The target is a DUF7000 domain-containing protein from Cyclobacterium. Its binding site spans several strands and the loops and helices around them, and it combines tyrosines and small hydrophobic side chains with positively charged lysines and an arginine.

Target sequence: MESMDGSFSYYQKLIQAGDIARVYKSLIAYMLSLRTYFKINHQEFIVGSFYQGAMDFTYFSLSTKELKAKKLKLVIIFNHQEASFEIWLAGQNKQVQSHYSGLIADREMGAHYRASTHPHSILEWVVLKNPDFNEMDTVTTKMEQSVKVFLKDLSKNGDQ

The starting design is a 94-residue minibinder: HNYELTEEELQFLVDLAFEGIDEDNPAAREALRRRIAQAFETAKNVGEATGSPAAFREAFRIGFAEAFQAVSEEYGLFLDIDDDDIERFLARYQ

In silico complex, binder last:
Amino acid sequence: MESMDGSFSYYQKLIQAGDIARVYKSLIAYMLSLRTYFKINHQEFIVGSFYQGAMDFTYFSLSTKELKAKKLKLVIIFNHQEASFEIWLAGQNKQVQSHYSGLIADREMGAHYRASTHPHSILEWVVLKNPDFNEMDTVTTKMEQSVKVFLKDLSKNGDQ
Amino acid sequence: HNYELTEEELQFLVDLAFEGIDEDNPAAREALRRRIAQAFETAKNVGEATGSPAAFREAFRIGFAEAFQAVSEEYGLFLDIDDDDIERFLARYQ
Repeated sequence: MESMDGSFSYYQKLIQAGDIARVYKSLIAYMLSLRTYFKINHQEFIVGSFYQGAMDFTYFSLSTKELKAKKLKLVIIFNHQEASFEIWLAGQNKQVQSHYSGLIADREMGAHYRASTHPHSILEWVVLKNPDFNEMDTVTTKMEQSVKVFLKDLSKNGDQ
Repeated sequence: HNYELTEEELQFLVDLAFEGIDEDNPAAREALRRRIAQAFETAKNVGEATGSPAAFREAFRIGFAEAFQAVSEEYGLFLDIDDDDIERFLARYQ
């Protein structure tokens, strides 16, 4: 079992290099700017509060009037462990989760969706992995298009 | 600024978080109530120490979101609040 002293020493070494703090700050700033982008350019979306996290998940939610009536939302996520931008469909509680997980299990949603890897998700899309941080406009474009596709797919399949 | 969270305001925020959740979950409501109150107190200390309403508002946004995540995880919920609602609450601390 590794001691806290050894783990702290490793932590200190990494922090002193400065790269972790710089990259983390840039990722958080980007996620905040992405949320602002959706607020400004998609006024039909109900945009949720921002969760910064502790280098695990950073996220905010997007919903529509239609999804909110079904007690559903999309969650726009940066997964720090996987270096991935993801979109999750989530329900407000376990009952909603179970109901829609069952409906989706009977439907073909598309090859880019994966089954839930987290108790709060119903369906997941890993949009980008290992992004090029010199081309973050491309990330915004891909996330926006993926949200539109996800909403369209849910509309076709979720009305049952 | 006079940083004070009234019982009415606290209840309003908790009610917003549970809007549309059909499940009666008084334990989760009480847990959220307690965590929001603590987040406000922490933010109040920051605002008073810095003399900065902006610092107060940012500290509260962080603690508020952490409160929602913590209760959601503990009780199997996904609590959220519209960003516009929290910003309306914070508007008096400009």

At the start, binder A65 and Q69, in helix 3, rest against target Y51. The following loop sets binder F78 against the target's strands, while binder D22, D80, D82, D83 and D84 form salt bridges. Each step makes one or more substitutions in the template, meaning the best design so far, and is compared with it. All structures and outcomes here come from computation, and none was measured in an experiment.

Step 1. True or false: D80H, in the binder loop after helix 3, would boost predicted affinity for the target.

Prediction: False; modelled affinity drops sharply. Binder D80 forms a salt bridge with target K73 and a hydrogen bond with target S61. Histidine lacks the negative charge, a likely cause of the loss, although the variant cannot be placed reliably on the target. The template keeps D80.

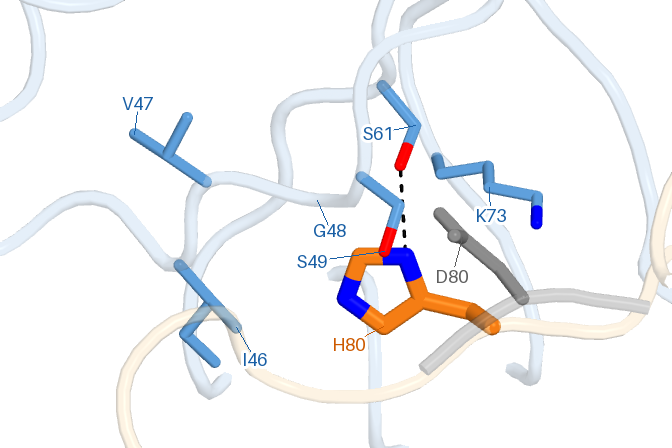
D80H near target S49, S61 and K73, with the old side chain gray, the new one orange and target residues blue. Here and below, any dashes link polar atoms that lie close in one sampled model; the description keeps to bonds found in a majority of the models.

Step 2. Had the binder carried E66L in helix 3, would it be expected to hold the target more firmly?

Prediction: No, far less firmly in the model. Binder E66 only grazes target Y51, and the leucine variant has no dependable bound arrangement. So slight a contact does not explain so large a loss. E66 stays.

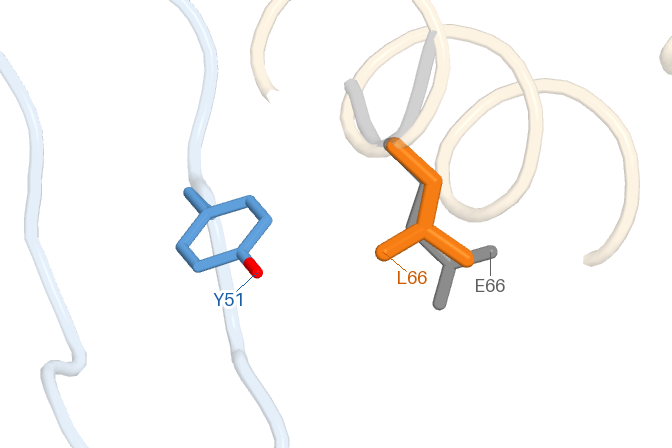
E66L, laid onto the earlier design's pose, beside target Y51.

Step 3. Do the binder loop substitutions D22R and L77A together make the modelled association less stable?

Prediction: Yes, the computed association becomes much less stable, and both are set aside. Binder D22 pairs with target K71, while binder L77 lies against target N93 and hydrogen-bonds through its backbone to target H120. Arginine may repel the lysine and alanine may lose packing, but the new contacts are uncertain and the two effects cannot be separated.

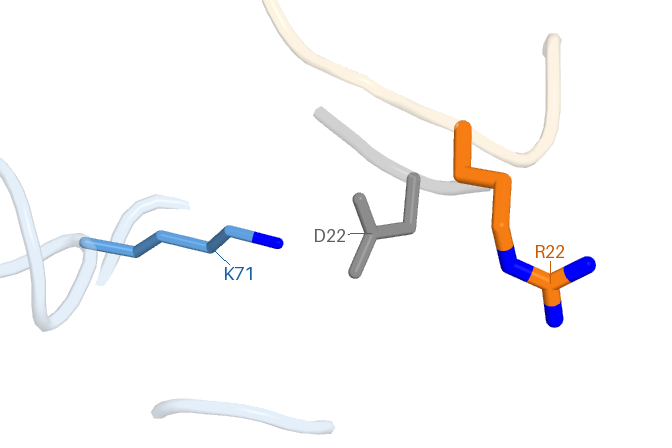
D22R, overlaid on the earlier design's pose, with target K71.

Step 4. Can you tell whether A65L, in binder helix 3, damages the predicted interface?

Prediction: Yes, binding is expected to suffer badly. Binder A65 sits against target Y51, and with leucine no trustworthy complex emerges. The larger side chain may be hard to accommodate in this particular template, which stays unchanged.

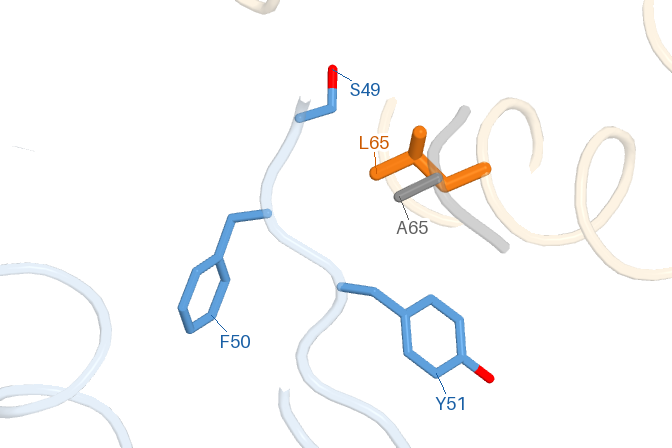
A65L beside target S49, F50 and Y51.

Step 5. Does predicted binding survive D84N, in binder helix 4, intact?

Prediction: Yes, essentially intact in the model. The salt bridge from binder D84 to target K39 fades to a faint contact with neutral asparagine, and binder L77 loses its packing against target N93. This suggests that the bridge is dispensable, perhaps because binder D83 also pairs with that lysine. With no gain, the template keeps D84.

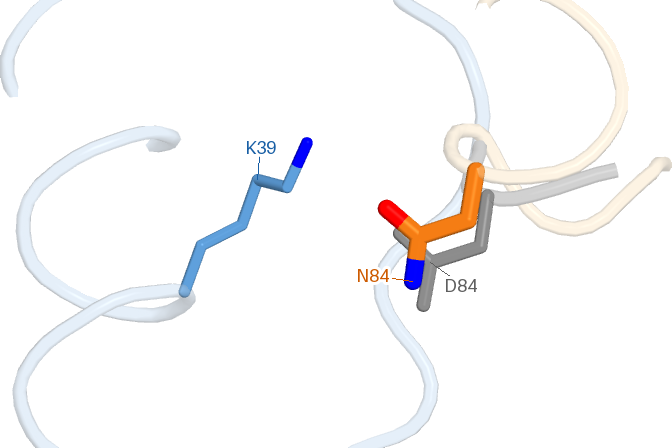
D84N next to target K39.

Step 6. True or false: F78H, in the binder loop after helix 3, would raise predicted affinity.

Prediction: False; computed affinity goes down. Binder F78 nestles against target Y59, K73, V75, A90 and Q92. Histidine keeps the backbone hydrogen bond with target Q92 and adds hydrogen bonds to target G91 and H120, but it loses the packing against Y59 and V75. The polar bonds apparently cannot replace that hydrophobic contact, and F78 stays.

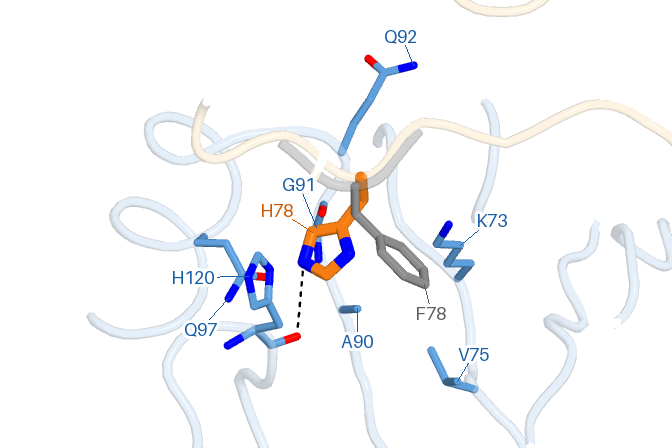
F78H among target K73, V75, A90, G91, Q92 and H120.

Step 7. Had the binder carried the loop substitution G20D, would it be expected to grip the target more firmly?

Prediction: Yes, the modelled grip is firmer. Binder G20 only brushes target K71 and Q92, whereas aspartate forms a salt bridge with target K68. Binder D83 also gains packing against target R35. An added negative charge probably suits this lysine-rich edge of the site. G20D joins the template.

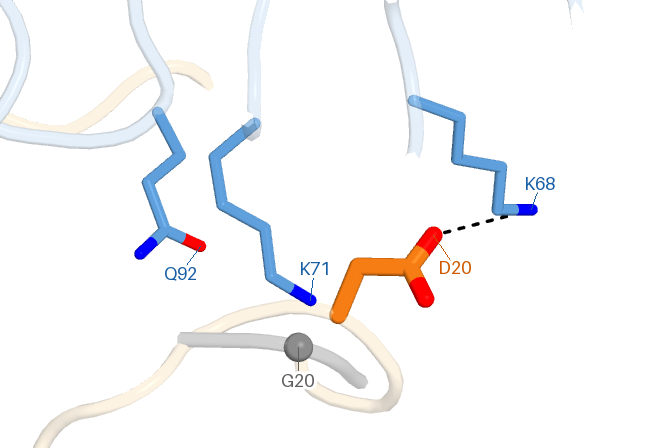
G20D with target K68, K71 and Q92.

Step 8. Do A65I in binder helix 3 and G76D in the following loop make the modelled association less stable?

Prediction: Yes, predicted stability falls steeply. Binder I65 adds target S49 to the existing Y51 contact, and binder D76 exchanges glycine's backbone hydrogen bond with target K94 for packing and a salt bridge. Elsewhere some contacts form, but binder L77 loses its packing with target N93 and binder D84 its bridge to target K39. The loop may need glycine's flexibility, or branched isoleucine may fit the helix poorly. Neither is tested alone, and neither is kept.

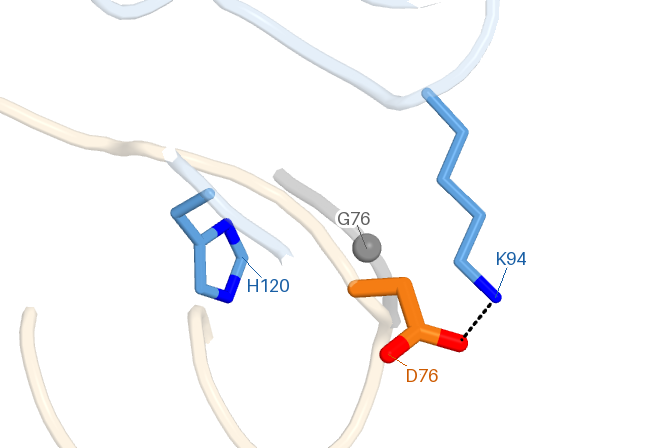
G76D near target K94 and H120.

Step 9. Can you say whether D82W, just before binder helix 4, harms the predicted interface?

Prediction: Yes, modelled binding suffers greatly. Binder D82, paired with target K68 at the start, only skims target I46 and V47 in the current template. The tryptophan variant finds no reliable position on the target, possibly because its ring is too bulky here, and it is dropped.

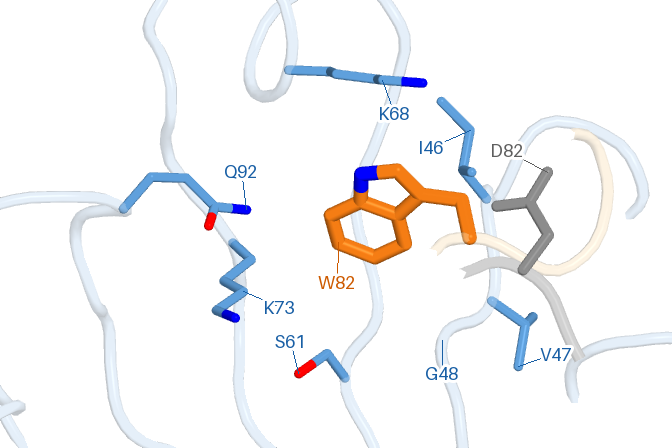
D82W with target I46, V47, G48 and K68.

Step 10. Does predicted binding survive A65L intact when the binder already carries D20?

Prediction: Yes, computed binding is about the same. Leucine touches target S49 as well as Y51. New hydrogen bonds link binder D20, Q69 and D80 to target Q92, Y59 and Y51 respectively, while binder D84 loses its bridge to target K39. The contrast with step 4 suggests that tolerance for leucine depends on the rest of the interface. The template keeps A65.

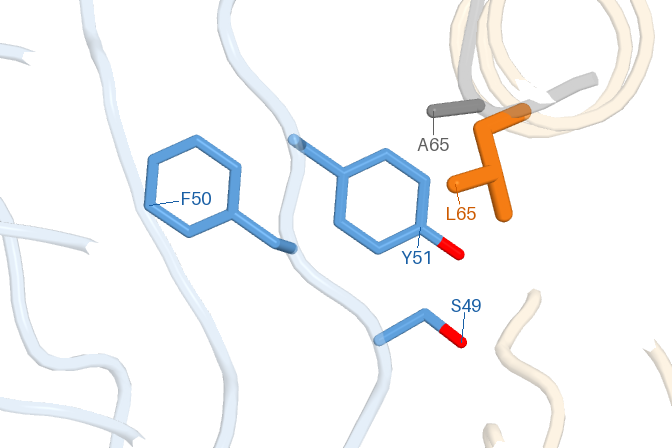
A65L alongside target S49, F50 and Y51.

Step 11. True or false: Q69H, in binder helix 3, would boost predicted affinity.

Prediction: True, modelled affinity rises greatly. Like glutamine, histidine lies against target Y51, and it adds a hydrogen bond to target Y59. A flat ring with polar nitrogens seems well suited to engaging both tyrosines at once. Q69H is carried forward.

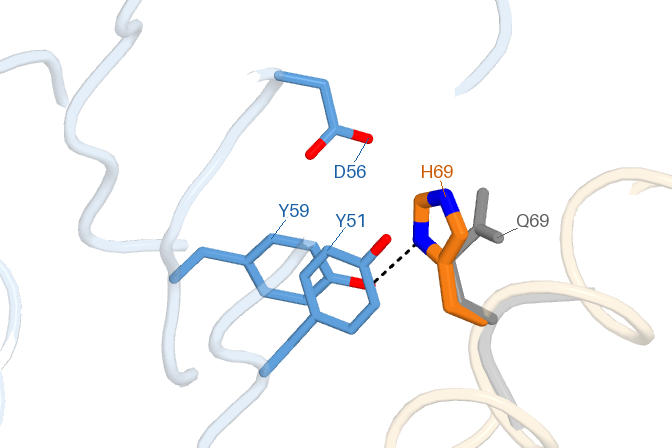
Q69H with target Y51, D56 and Y59.

Step 12. Had binder helix 3 carried E73H, would the predicted hold on the target be firmer?

Prediction: No, the computed hold is less firm. In this template binder E73 hydrogen-bonds to target H120, which the new histidine hardly reaches. Losing that bond is the likely cost, and E73 stays.

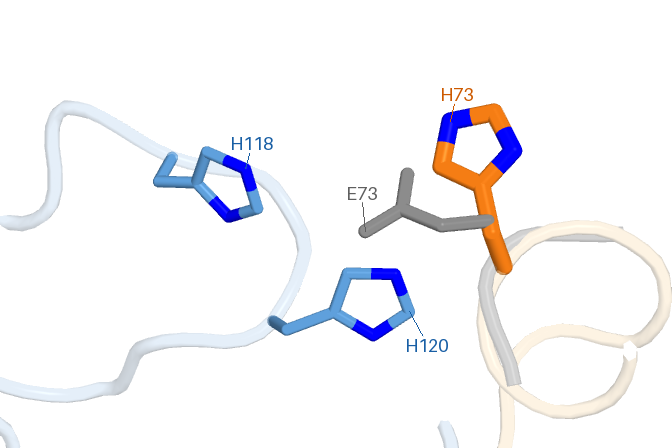
E73H near target H118 and H120.

Step 13. Do I21N in a binder loop and H69M in helix 3 make the modelled association less stable?

Prediction: Yes, it is predicted to be far less stable. Binder I21 rests on target Q92, whereas asparagine makes only glancing contact with target Q92 and N93. Methionine lies against target Y51 and Y59 but gives up the hydrogen bond to Y59. Among other shifts, binder E23 loses its hydrogen bond to target N93. Either substitution or both could be responsible, and the template is unchanged.

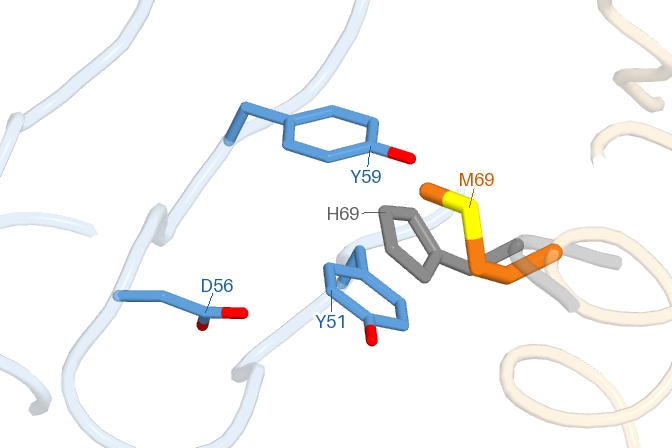
H69M with target Y51, D56 and Y59.

Step 14. Can you tell whether E66V and S72Q, both in binder helix 3, damage the predicted interface?

Prediction: Yes, binding is expected to suffer severely. Binder position 66 scarcely meets target Y51 before or after. Binder S72 makes a backbone hydrogen bond to target H120, whereas glutamine bonds to target Y59. Binder L77 and D80 also lose hydrogen bonds to target H120 and S49 respectively. Valine's poor fit to helices or a disturbed loop may contribute, but the pair does not reveal which. Both are discarded.

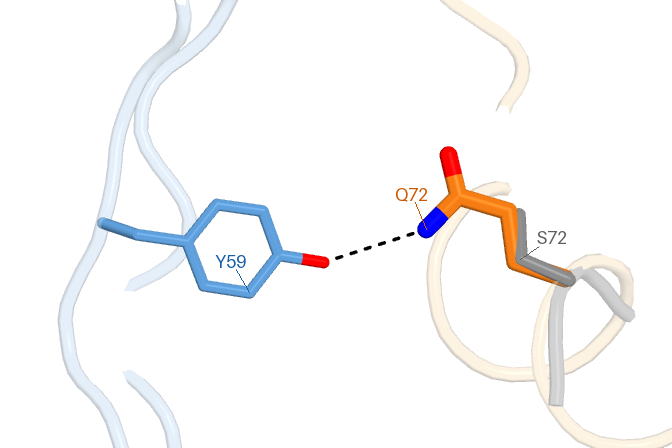
S72Q beside target Y59.

Step 15. Does predicted binding come through A65G in binder helix 3 and D82P before helix 4 intact?

Prediction: Yes, and modelled binding improves. Glycine gives up alanine's packing and only grazes target F50 and Y51, while proline settles against target I46, which aspartate merely skims. Binder L77 and D80 lose their hydrogen bonds to target H120 and S49 here too, so those bonds appear dispensable. Proline may help by stiffening the loop and adding nonpolar contact, but the gain belongs to the pair. Both enter the template.

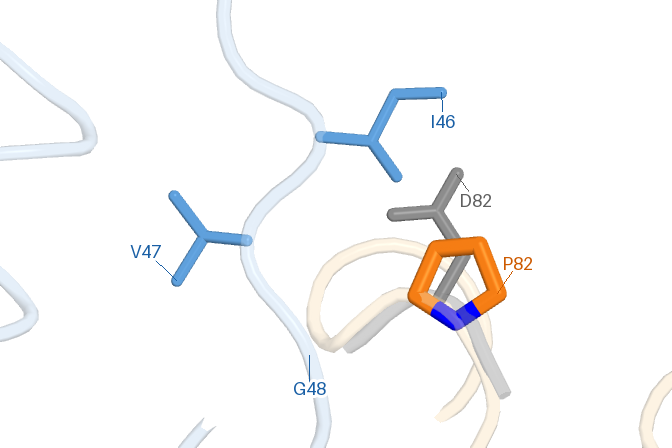
D82P with target I46, V47 and G48.

Step 16. True or false: I62V, in binder helix 3, would increase predicted affinity.

Prediction: False; computed affinity stays about level. Binder I62 leans on target Q52, which the shorter valine hardly touches, and binder L77 regains its backbone hydrogen bond to target H120. The lost packing seems either minor or compensated. I62 stays.

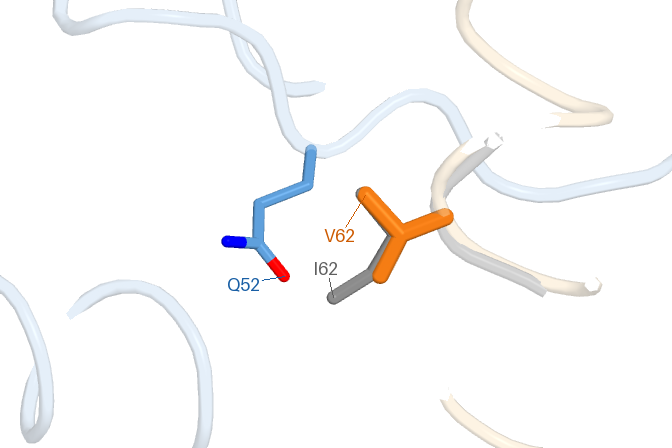
I62V next to target Q52.

Step 17. Had the binder loop after helix 3 carried F78W and D80N, would the modelled hold be firmer?

Prediction: No, a less firm hold is predicted. Tryptophan keeps contact with target Y59, V75 and A90, but its other packing moves from target S61 and K73 to G91 and H120. Asparagine bonds to target S49 in place of S61 and loses the salt bridge to target K73. Binder E73 also loses its bond to target H120. The missing charge would fit step 1, though the larger ring may matter too. Neither is adopted.

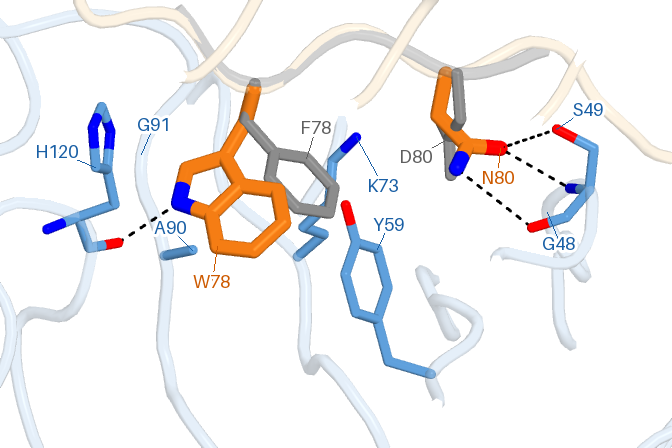
F78W and D80N among target G48, S49, Y59, K73, A90, G91 and H120.

Step 18. Does H69Y, in binder helix 3, make the modelled association less stable?

Prediction: No, predicted stability is about the same. Tyrosine lies against target Y51 and Y59 without histidine's hydrogen bond, and binder L77 recovers its backbone bond to target H120. Aromatic packing may therefore be able to stand in for the bond to Y59. The template keeps H69.

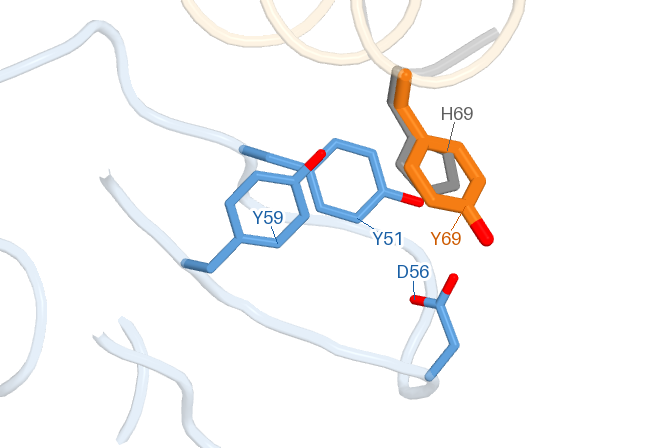
H69Y with target Y51, D56 and Y59.

The best design overall is the template from step 15, which carries G20D, A65G, Q69H and D82P. It is predicted to bind far better than the start, and its interface is modelled with confidence.

Final sequence: HNYELTEEELQFLVDLAFEDIDEDNPAAREALRRRIAQAFETAKNVGEATGSPAAFREAFRIGFGEAFHAVSEEYGLFLDIPDDDIERFLARYQ

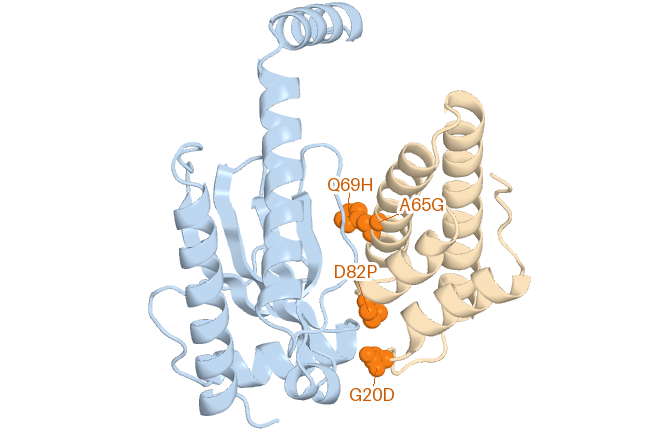
The whole final complex, with the target pale blue, the binder pale orange and the side chains that differ from the start as orange spheres.

Against this target, the predictions favor a binder with aromatic contacts flanked by acidic ones. Binder position 78 does best with phenylalanine against target Y59, V75 and A90, and position 69 with histidine or tyrosine against target Y51 and Y59. The favored acids are binder D20 at target K68 and K71, binder D80 at target S61 and K73, and binder E73 at target H120. Binder D83 bridges to target R35 and K39 but is untested. Glycine at binder position 65 and proline at 82 are favored as a pair, while positions 62 and 84 tolerate the conservative substitutions tried.

The predictions argue against histidine at binder positions 73, 78 and 80, leucine at 66 and tryptophan at 82, and larger side chains at 65 are neutral at best. They also disfavor the pairs D22R with L77A, A65I with G76D, I21N with H69M, E66V with S72Q, and F78W with D80N, without showing which member of each carries the cost.